# Nanobody variants against a Streptomyces SH3b domain-containing protein

The target is an SH3b domain-containing protein from Streptomyces.

Target sequence: MRASAVRRLSTLAVGVGLTLSATIIATTPASAGSITCEMSGGELYVTAGSAPVRTKYYETGRVVDTVHRADRLNFTQWCKNSKGHLWYWVDKTYGVKDGWIYSGNVARI

Starting nanobody, numbered sequentially along the chain: QLQLVESGGGLVQAGGSMRLSCAASRNIVLDENGWHRQAPGKQRELVAKILGSSTDYADSVKGRFTISRDNTKNTVYLQMNSLKVEDTAVYYCAVISPAEYASYWGQGTQVTVSS

Co-folded model of the target and the binder:
């Protein structure tokens, strides 16, 4: 969705002579790295051919199970990790071992 | 690292009350604490959660259940009033620890509501 080129395109609106606000738009706070988690429930289905279920909401987590396209999953928590990547905690409702799955491998039902 | 032990479950008649306890092996005041439940053949669902002074509840239990925490005992409670047969489930204590990059779960305690 958002491409790194987007920032560069916006800066060329210089011809719009106007306010000091332009400098504020260019500044980006260094807020990367914050982690947000919430207990929240719902259902997912697997959109990737296969996807790992992991012990952490990072790619460095050990794989505890593998799920496959069209598998139905129940989640009870989500976390956005320090890299801004959204992960779901999936439970044993549909037979998978408990763990974290990356949101890019699934879609909400 | 973090151990959670639920207690207080058992058999209760419809309309009755019960309090569940979840003893944590360390201070959990900076973590989100919650209770989930799972009835046979059903999805595990969030029942109640607490973070700081903020609490939230599933619609099906609002007004009947209350989550609370005693930080001096590292213990989270679920007070369940006006129990219904539909509340029959295994209840799980859960903690999300952002600092440890992990979610922790207890082993569960059975609550059975008889008509």
């Amino acid at each position: 969705m958002r491409a790194s080129a987007v920032r560069r395109l916006s800066t060329l609106a210089v011809g719009v002579g106007l306010t000091l606000s332009a400098t504020i738009i260019a500044t980006t706070p260094a807020s990367a790295g914050s982690i947000t988690c919430e207990m929240s429930g719902g259902e997912l289905y697997v959109t990737a051919g296969s996807a790992p279920v992991r012990t952490k909401y990072y790619e460095t987590g050990r794989v505890v199970d593998t799920v496959h396209r069209a598998d139905r999953l129940n989640f009870t928590q989500w976390c956005k990790n320090s890299k801004g990547h959204l992960w779901y905690w999936v439970d044993k409702t549909y037979g998978v071992k408990d763990g974290w799955i990356y949101s890019g491998n699934v879609a909400r039902i | 690292q973090l151990q959670l032990v639920e207690s207080g479950g058992g058999l209760v008649q419809a309309g009755g009350s019960m309090r569940l306890s979840c003893a944590a092996s360390r201070n959990i005041v900076l973590d989100e604490n919650g209770w989930h439940r799972q009835a046979p053949g059903k999805q595990r669902e969030l029942v109640a959660k607490i973070l700081g002074s903020s609490t939230d509840y599933a619609d099906s239990v609002k007004g009947r259940f209350t989550i609370s925490r005693d930080n001096t005992k590292n213990t989270v409670y679920l007070q369940m009033n006006s129990l219904k047969v539909e509340d029959t489930a295994v209840y799980y204590c859960a903690v999300i620890s952002p600092a440890e990059y992990a979610s922790y779960w207890g082993q569960g305690t059975q609550v059975t509501v008889s008509s």

All structures and all effects of sequence changes described here come from computational prediction, not from measurement.

## 1. p.Ser103Tyr

The substitution p.Ser103Tyr, in the binder's CDR3 loop, comes out behind the starting design in the prediction. Ser103 hydrogen-bonds to target Gln77 and rests against target Trp89 and Trp100. With tyrosine, the binder cannot be placed reliably, perhaps because the ring is too large for this site. The starting design remains the incumbent, the best so far.

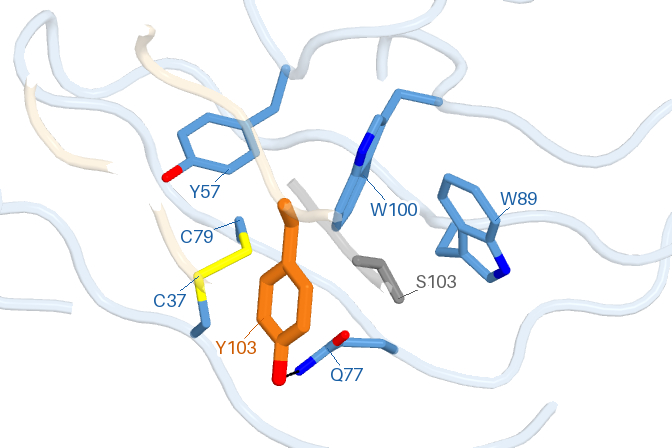
Binder p.Ser103Tyr, with the old side chain gray, the new one orange, and target residues including Gln77, Trp89 and Trp100 blue. Throughout, dashed lines are the polar contacts of just the one model drawn; only those that persist from model to model count as bonds in the text.

## 2. p.Val95Asn + p.Ile96Tyr

The CDR3 pair p.Val95Asn + p.Ile96Tyr is computed to be unfavorable. Binder Val95 only grazes target Met39, whereas Ile96 lies against target Cys37, Glu38, Met39 and Gln77. No dependable complex emerges. Disturbed packing at position 96 is a plausible cause, but the two effects cannot be separated.

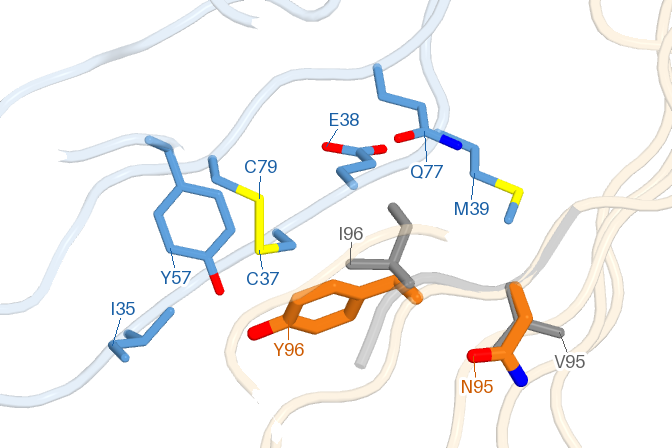
Binder p.Val95Asn + p.Ile96Tyr, overlaid on the earlier pose near target Cys37, Met39 and Gln77.

## 3. p.Ala94Val

With p.Ala94Val, the candidate falls behind in the prediction. Binder Ala94, at the base of CDR3, makes marginal contact with target Met39 and Gln77. Valine leaves the binding arrangement uncertain, so its branched side chain may need more room than is available.

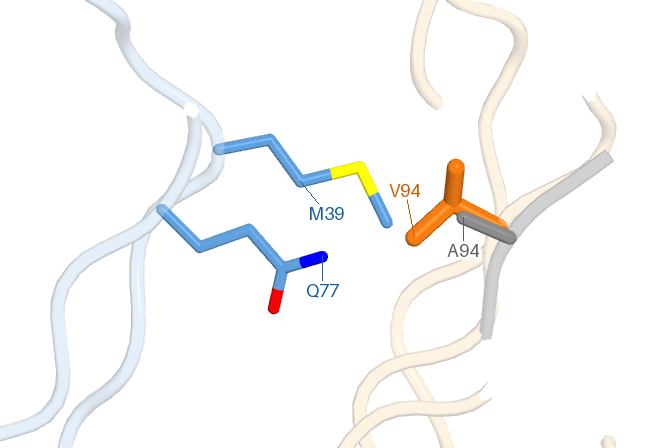
Binder p.Ala94Val beside target Met39 and Gln77.

## 4. p.Ser103Asp

The computed effect of p.Ser103Asp is unfavorable, and the candidate's contacts are unresolved. Serine can donate or accept a hydrogen bond with target Gln77. Aspartate normally only accepts, and its charge may be poorly accommodated beside the target's tryptophans.

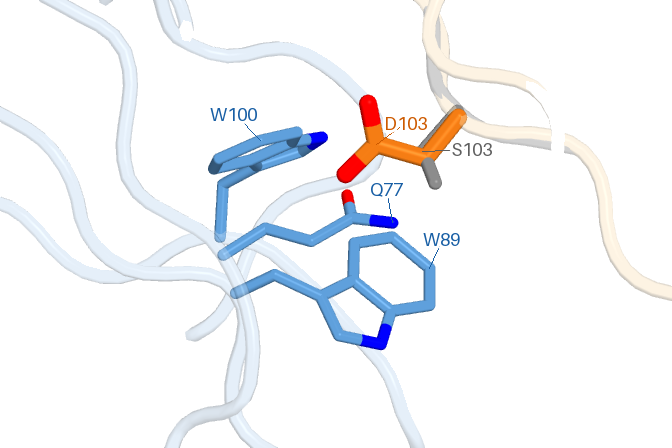
Binder p.Ser103Asp, overlaid on the earlier pose near target Gln77, Trp89 and Trp100.

## 5. p.Ile96Asn

The prediction puts p.Ile96Asn behind the incumbent. A polar amide replaces the hydrocarbon lying against target Cys37 and Met39, and the binder has no reliable placement. This single substitution suggests that nonpolar packing at position 96 matters.

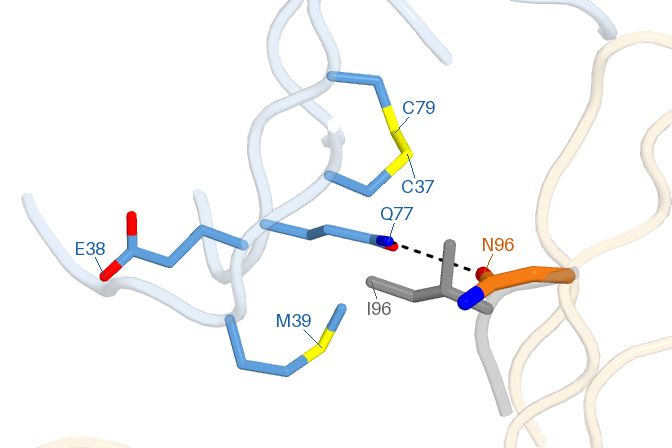
Binder p.Ile96Asn among target Cys37, Glu38, Met39 and Gln77.

## 6. p.Pro98Tyr

The CDR3 substitution p.Pro98Tyr comes out far ahead in the prediction. Proline merely brushes target Ile35 and Tyr57, while tyrosine settles against target Ile35 and Cys37. Elsewhere, binder Ser97 gains a backbone hydrogen bond to target Tyr57, and binder His36 meets target Met39. Target Glu38 loses contact with binder Ile96 and now lies near the like charge of binder Glu32.

The aromatic ring probably covers the nonpolar patch more fully, and removing proline may also let the loop adjust. This candidate becomes the incumbent.

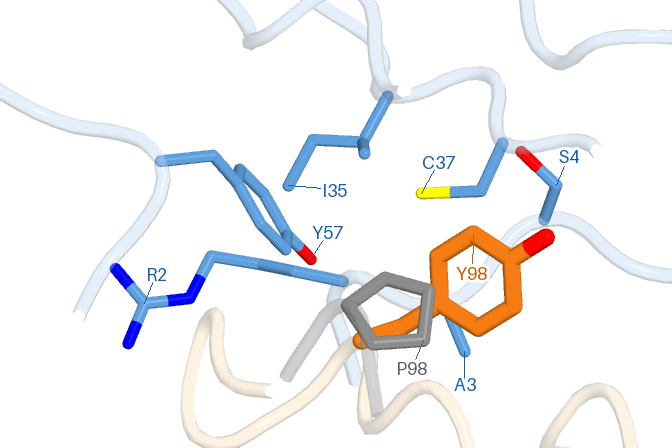
Binder p.Pro98Tyr near target Ile35, Cys37 and Tyr57, with the earlier binder overlaid on the candidate's pose.

## 7. p.Ser54Tyr + p.Ser103Tyr

Together, p.Ser54Tyr + p.Ser103Tyr are computed to be strongly unfavorable. Binder Ser54, in CDR2, hardly reaches target Thr27, while Ser103 supplies the hydrogen bond to target Gln77. The new complex is uncertain. Tyr103 is already unfavorable alone in candidate 1, making it the likelier cause, though Tyr54 may contribute.

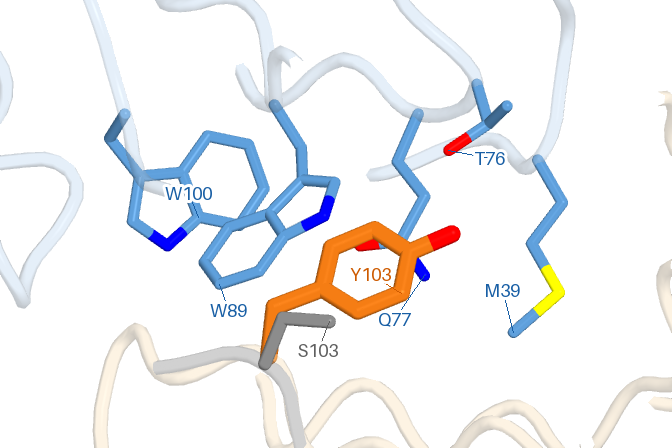
Binder p.Ser103Tyr, overlaid on the earlier pose near target Gln77, Trp89 and Trp100.

## 8. p.Leu51Glu + p.Tyr98Pro

The candidate carrying p.Leu51Glu + p.Tyr98Pro lands far behind in the prediction, without a trustworthy placement. Binder Leu51, in CDR2, only skims target Thr27. Restoring proline removes the ring that covers target Ile35 and Cys37. Undoing candidate 6 could explain the loss, so the glutamate's own effect is unknown.

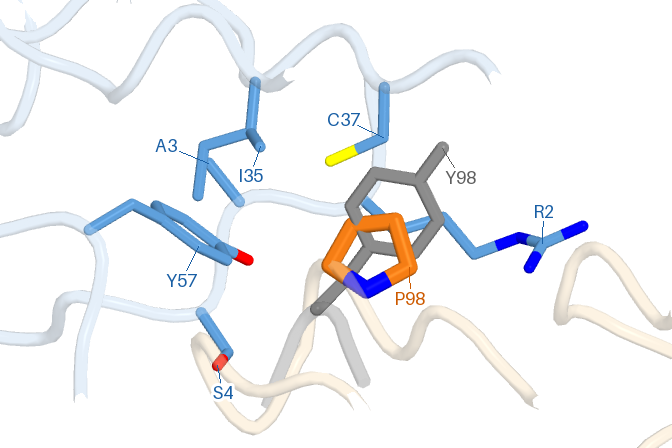
Binder p.Tyr98Pro beside target Ile35, Cys37 and Tyr57.

## 9. p.Glu32Ile + p.Asn33Met

In CDR1, p.Glu32Ile + p.Asn33Met is computed to be strongly favorable. Binder Glu32 contacts target Met39 but holds a negative charge near target Glu38. Isoleucine removes that charge, keeps the Met39 contact and also reaches target Cys37. Binder position 33 only grazes Met39, both before and after.

Less repulsion and better nonpolar packing at position 32 offer a reasonable explanation, although neither substitution is tested alone. Both pass into the new incumbent.

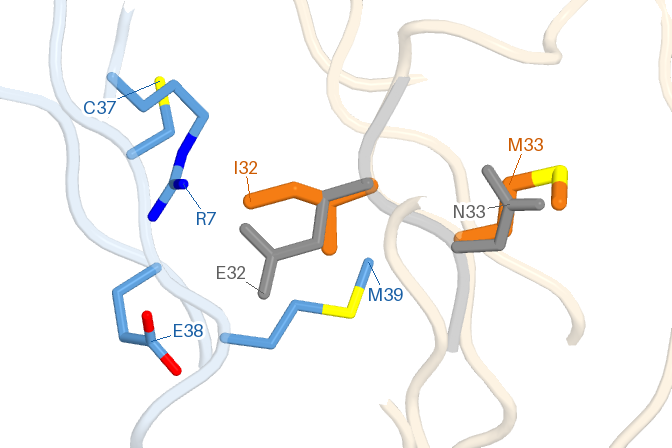
Binder p.Glu32Ile + p.Asn33Met near target Cys37, Glu38 and Met39.

## 10. p.Ile96Pro + p.Ser103Arg

The prediction places p.Ile96Pro + p.Ser103Arg far behind, with no dependable contacts to inspect. Proline constrains the backbone and replaces the isoleucine that meets target Cys37, Met39 and Gln77. Arginine brings a long, charged chain to the serine's site beside the target's tryptophans. Either could disrupt the interface.

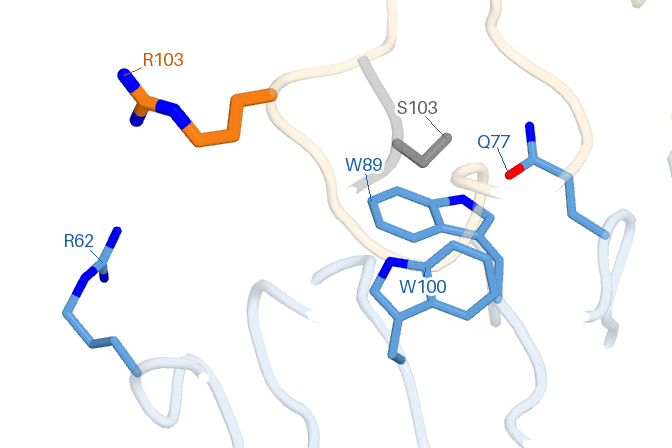
Binder p.Ser103Arg, overlaid on the earlier pose near target Arg62, Gln77, Trp89 and Trp100.

## 11. p.Leu51Lys + p.Ala99Glu

With p.Leu51Lys + p.Ala99Glu, the candidate comes out ahead in the prediction. Neither position 51 in CDR2 nor position 99 in CDR3 contacts the target consistently, before or after. In the framework, binder Gln38 loses its hydrogen bond to target Thr93, and binder Arg44 loses contact with target Asp91. These contacts do not explain the gain. Both substitutions are carried forward in the incumbent.

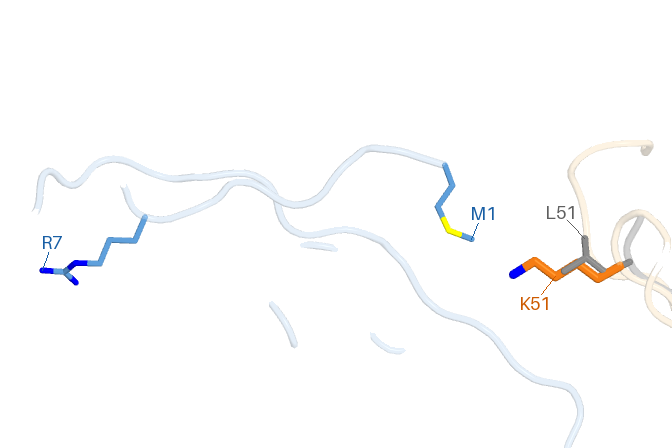
Binder p.Leu51Lys with target Met1 and Arg7.

## 12. p.Gly34Phe

The CDR1 substitution p.Gly34Phe is computed to be highly unfavorable. Binder Gly34 sits just within reach of target Met39, which binder Ile32, His36, Leu46, Lys49 and Ile96 already surround. Phenylalanine yields no reliable complex, possibly because its ring intrudes on this cluster.

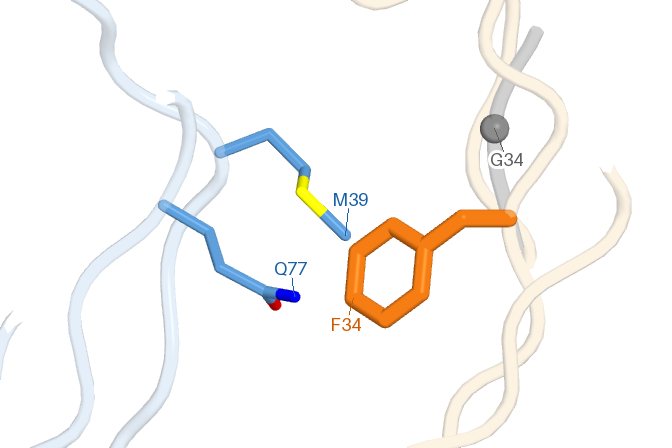
Binder p.Gly34Phe beside target Met39 and Gln77.

## 13. p.Gly34Leu

At the same position, p.Gly34Leu comes out far behind in the prediction, and the binder's placement is again uncertain. Leucine ordinarily suits a methionine neighbor, but compatible chemistry may count for little if there is no space beside target Met39.

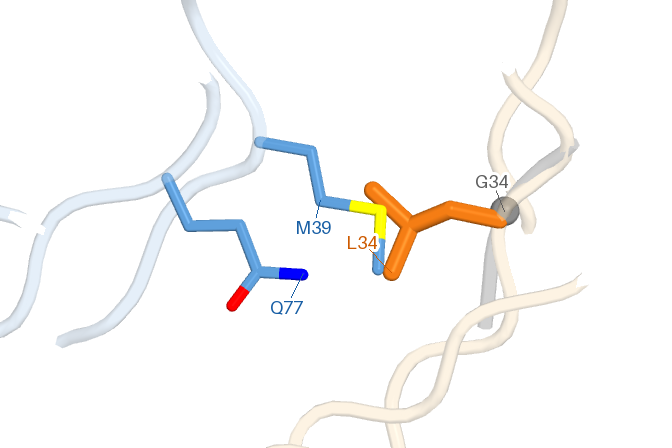
Binder p.Gly34Leu, overlaid on the earlier pose near target Met39 and Gln77.

## 14. p.Ile96Leu + p.Ala102Tyr

The computed result for p.Ile96Leu + p.Ala102Tyr, both in CDR3, is strongly unfavorable. Leucine retains target Cys37 and Gln77 as partners but trades Met39 for Cys79 and Trp100. Binder Ala102 lightly touches target Thr55, Tyr57 and Trp100, whereas tyrosine leans on Thr55.

Binder Ser97 and Tyr101 lose their backbone hydrogen bonds to target Tyr57, and binder His36 parts from target Met39. New framework contacts, from binder Gln43 to target Thr93 and binder Arg44 to target Asn74, apparently do not compensate. The pattern suggests a shifted CDR3, which either substitution could cause.

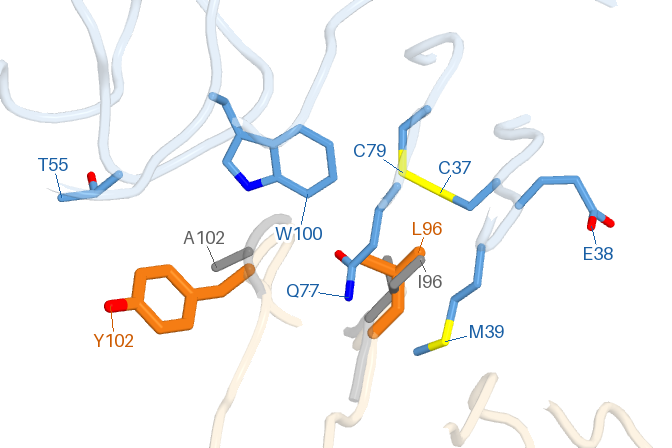
Binder p.Ile96Leu + p.Ala102Tyr among target Cys37, Met39, Thr55, Gln77, Cys79 and Trp100.

## 15. p.Gly34Ala

The prediction leaves p.Gly34Ala far behind the incumbent. Alanine makes fuller contact with target Met39 than glycine does. However, binder His36 separates from target Met39 and Thr76, and binder Gln43 no longer rests against target Asn74. Even a methyl group seems to displace neighboring contacts, which fits the results for phenylalanine and leucine.

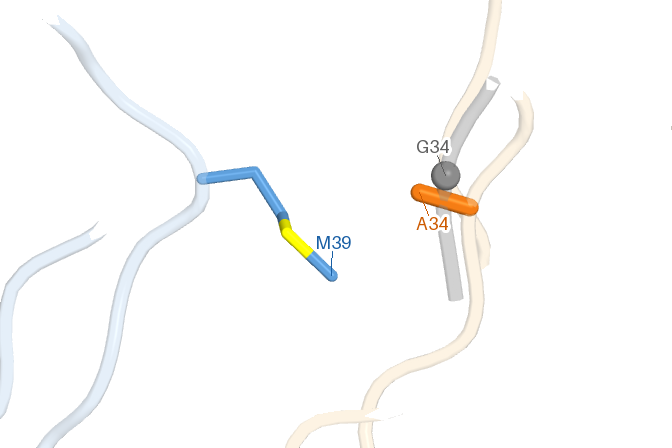
Binder p.Gly34Ala beside target Met39.

## 16. p.Ala102Tyr + p.Ser103Asn

Combining p.Ala102Tyr + p.Ser103Asn is computed to be very unfavorable. Asparagine preserves serine's hydrogen bond to target Gln77 and its contacts with target Trp89 and Trp100. Tyrosine replaces alanine's light contacts with packing against target Thr55 and Lys56, and binder Ile96 gains target Cys79. Nothing in these contacts accounts for the loss. Tyr102 is shared with candidate 14, which raises suspicion without isolating its effect.

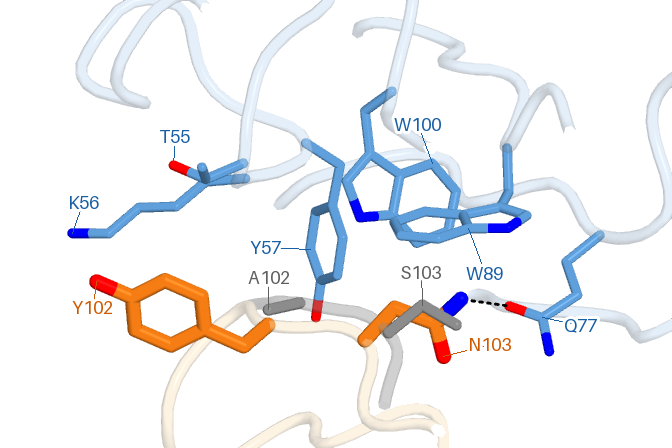
Binder p.Ala102Tyr + p.Ser103Asn near target Thr55, Lys56, Gln77, Trp89 and Trp100.

## 17. p.Tyr98Pro + p.Tyr101Gly

The pair p.Tyr98Pro + p.Tyr101Gly falls far behind in the prediction. In the incumbent's CDR3, Tyr98 covers target Ile35 and Cys37, while Tyr101 spans target Ile35, Lys56, Tyr57 and Tyr58. Their replacements offer only backbone hydrogen bonds to target Tyr57, and binder Ser97 loses its own bond there. Although the framework gains contacts with target Asn74 and Thr93, the missing aromatic packing probably outweighs them.

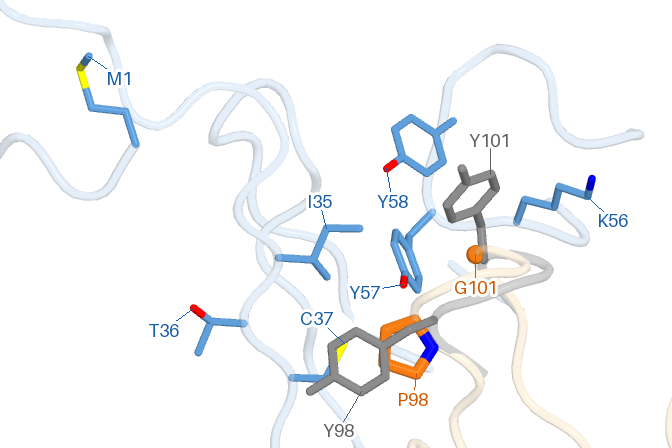
Binder p.Tyr98Pro + p.Tyr101Gly near target Ile35, Cys37, Lys56, Tyr57 and Tyr58.

## 18. p.Ile96Ser

On its own, p.Ile96Ser is computed to be strongly unfavorable, and the complex is poorly defined. Small, polar serine presumably cannot replace isoleucine's packing against target Cys37, Met39 and Gln77, in agreement with the asparagine result in candidate 5.

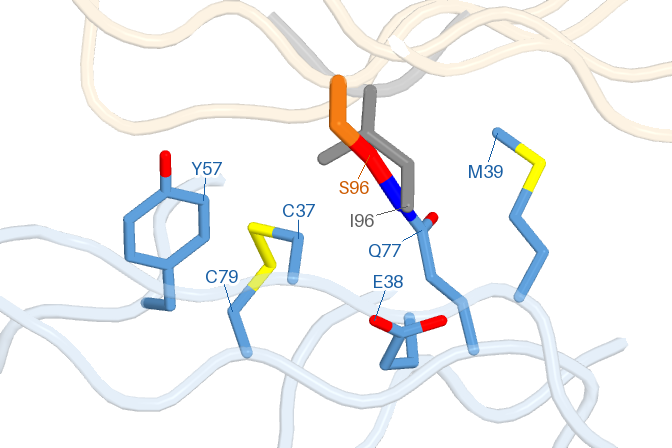
Binder p.Ile96Ser among target Cys37, Met39 and Gln77.

## 19. p.Tyr101Met + p.Ser103Tyr

With p.Tyr101Met + p.Ser103Tyr, the candidate comes out far behind in the prediction and cannot be positioned with confidence. Flexible methionine replaces the ring lying against target Tyr57 and Tyr58. Since binder Tyr103 is unfavorable even alone, this result cannot show whether methionine is tolerated.

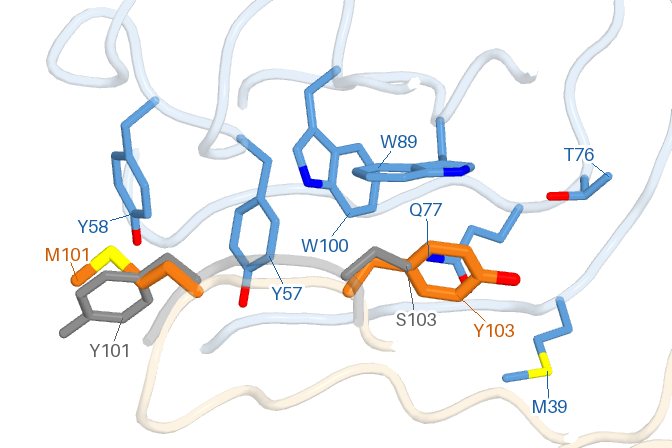
Binder p.Tyr101Met + p.Ser103Tyr near target Tyr57, Tyr58, Gln77, Trp89 and Trp100.

## What the predictions favor against this target

Candidate 11 is the best overall and comes out far ahead of the starting design, with a confidently predicted interface. It carries p.Glu32Ile + p.Asn33Met + p.Leu51Lys + p.Pro98Tyr + p.Ala99Glu.

Final nanobody sequence: QLQLVESGGGLVQAGGSMRLSCAASRNIVLDIMGWHRQAPGKQRELVAKIKGSSTDYADSVKGRFTISRDNTKNTVYLQMNSLKVEDTAVYYCAVISYEEYASYWGQGTQVTVSS

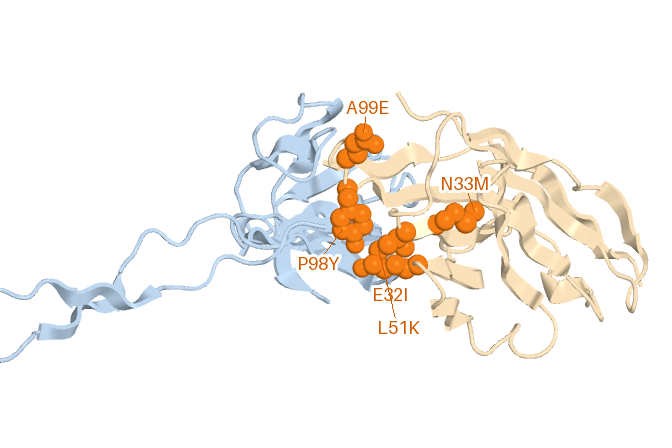
The whole final complex, with the target pale blue, the binder pale orange, and side chains that differ from the start as orange spheres.

The predictions favor close nonpolar packing over target Ile35, Cys37 and Met39, supplied by binder Ile32, Ile96 and Tyr98. Single substitutions support tyrosine at 98 and isoleucine at 96, while the case for isoleucine at 32 rests on a paired change. Binder His36, Leu46 and Lys49 also surround target Met39, and Lys49 forms a salt bridge with target Glu38. Glycine at binder position 34 appears to leave this cluster the room it needs.

Around target Tyr57, the favored design combines an aromatic side chain at binder position 101 with backbone hydrogen bonds from positions 97 and 101. Beside target Gln77, Trp89 and Trp100, it uses a small, neutral, hydrogen-bonding serine at binder position 103. In the framework, binder Gln43 hydrogen-bonds to target Glu43 and Tyr94, binder Arg44 meets target Thr76, and binder Trp105 meets target Trp89, though no candidate tests these positions.

The predictions argue against enlarging binder Gly34 or Ala94, placing polar residues at 96, introducing bulk or charge at 103, or removing the rings at 98 and 101 together. More tentatively, they disfavor tyrosine at binder position 102 and a negative charge at position 32, next to target Glu38.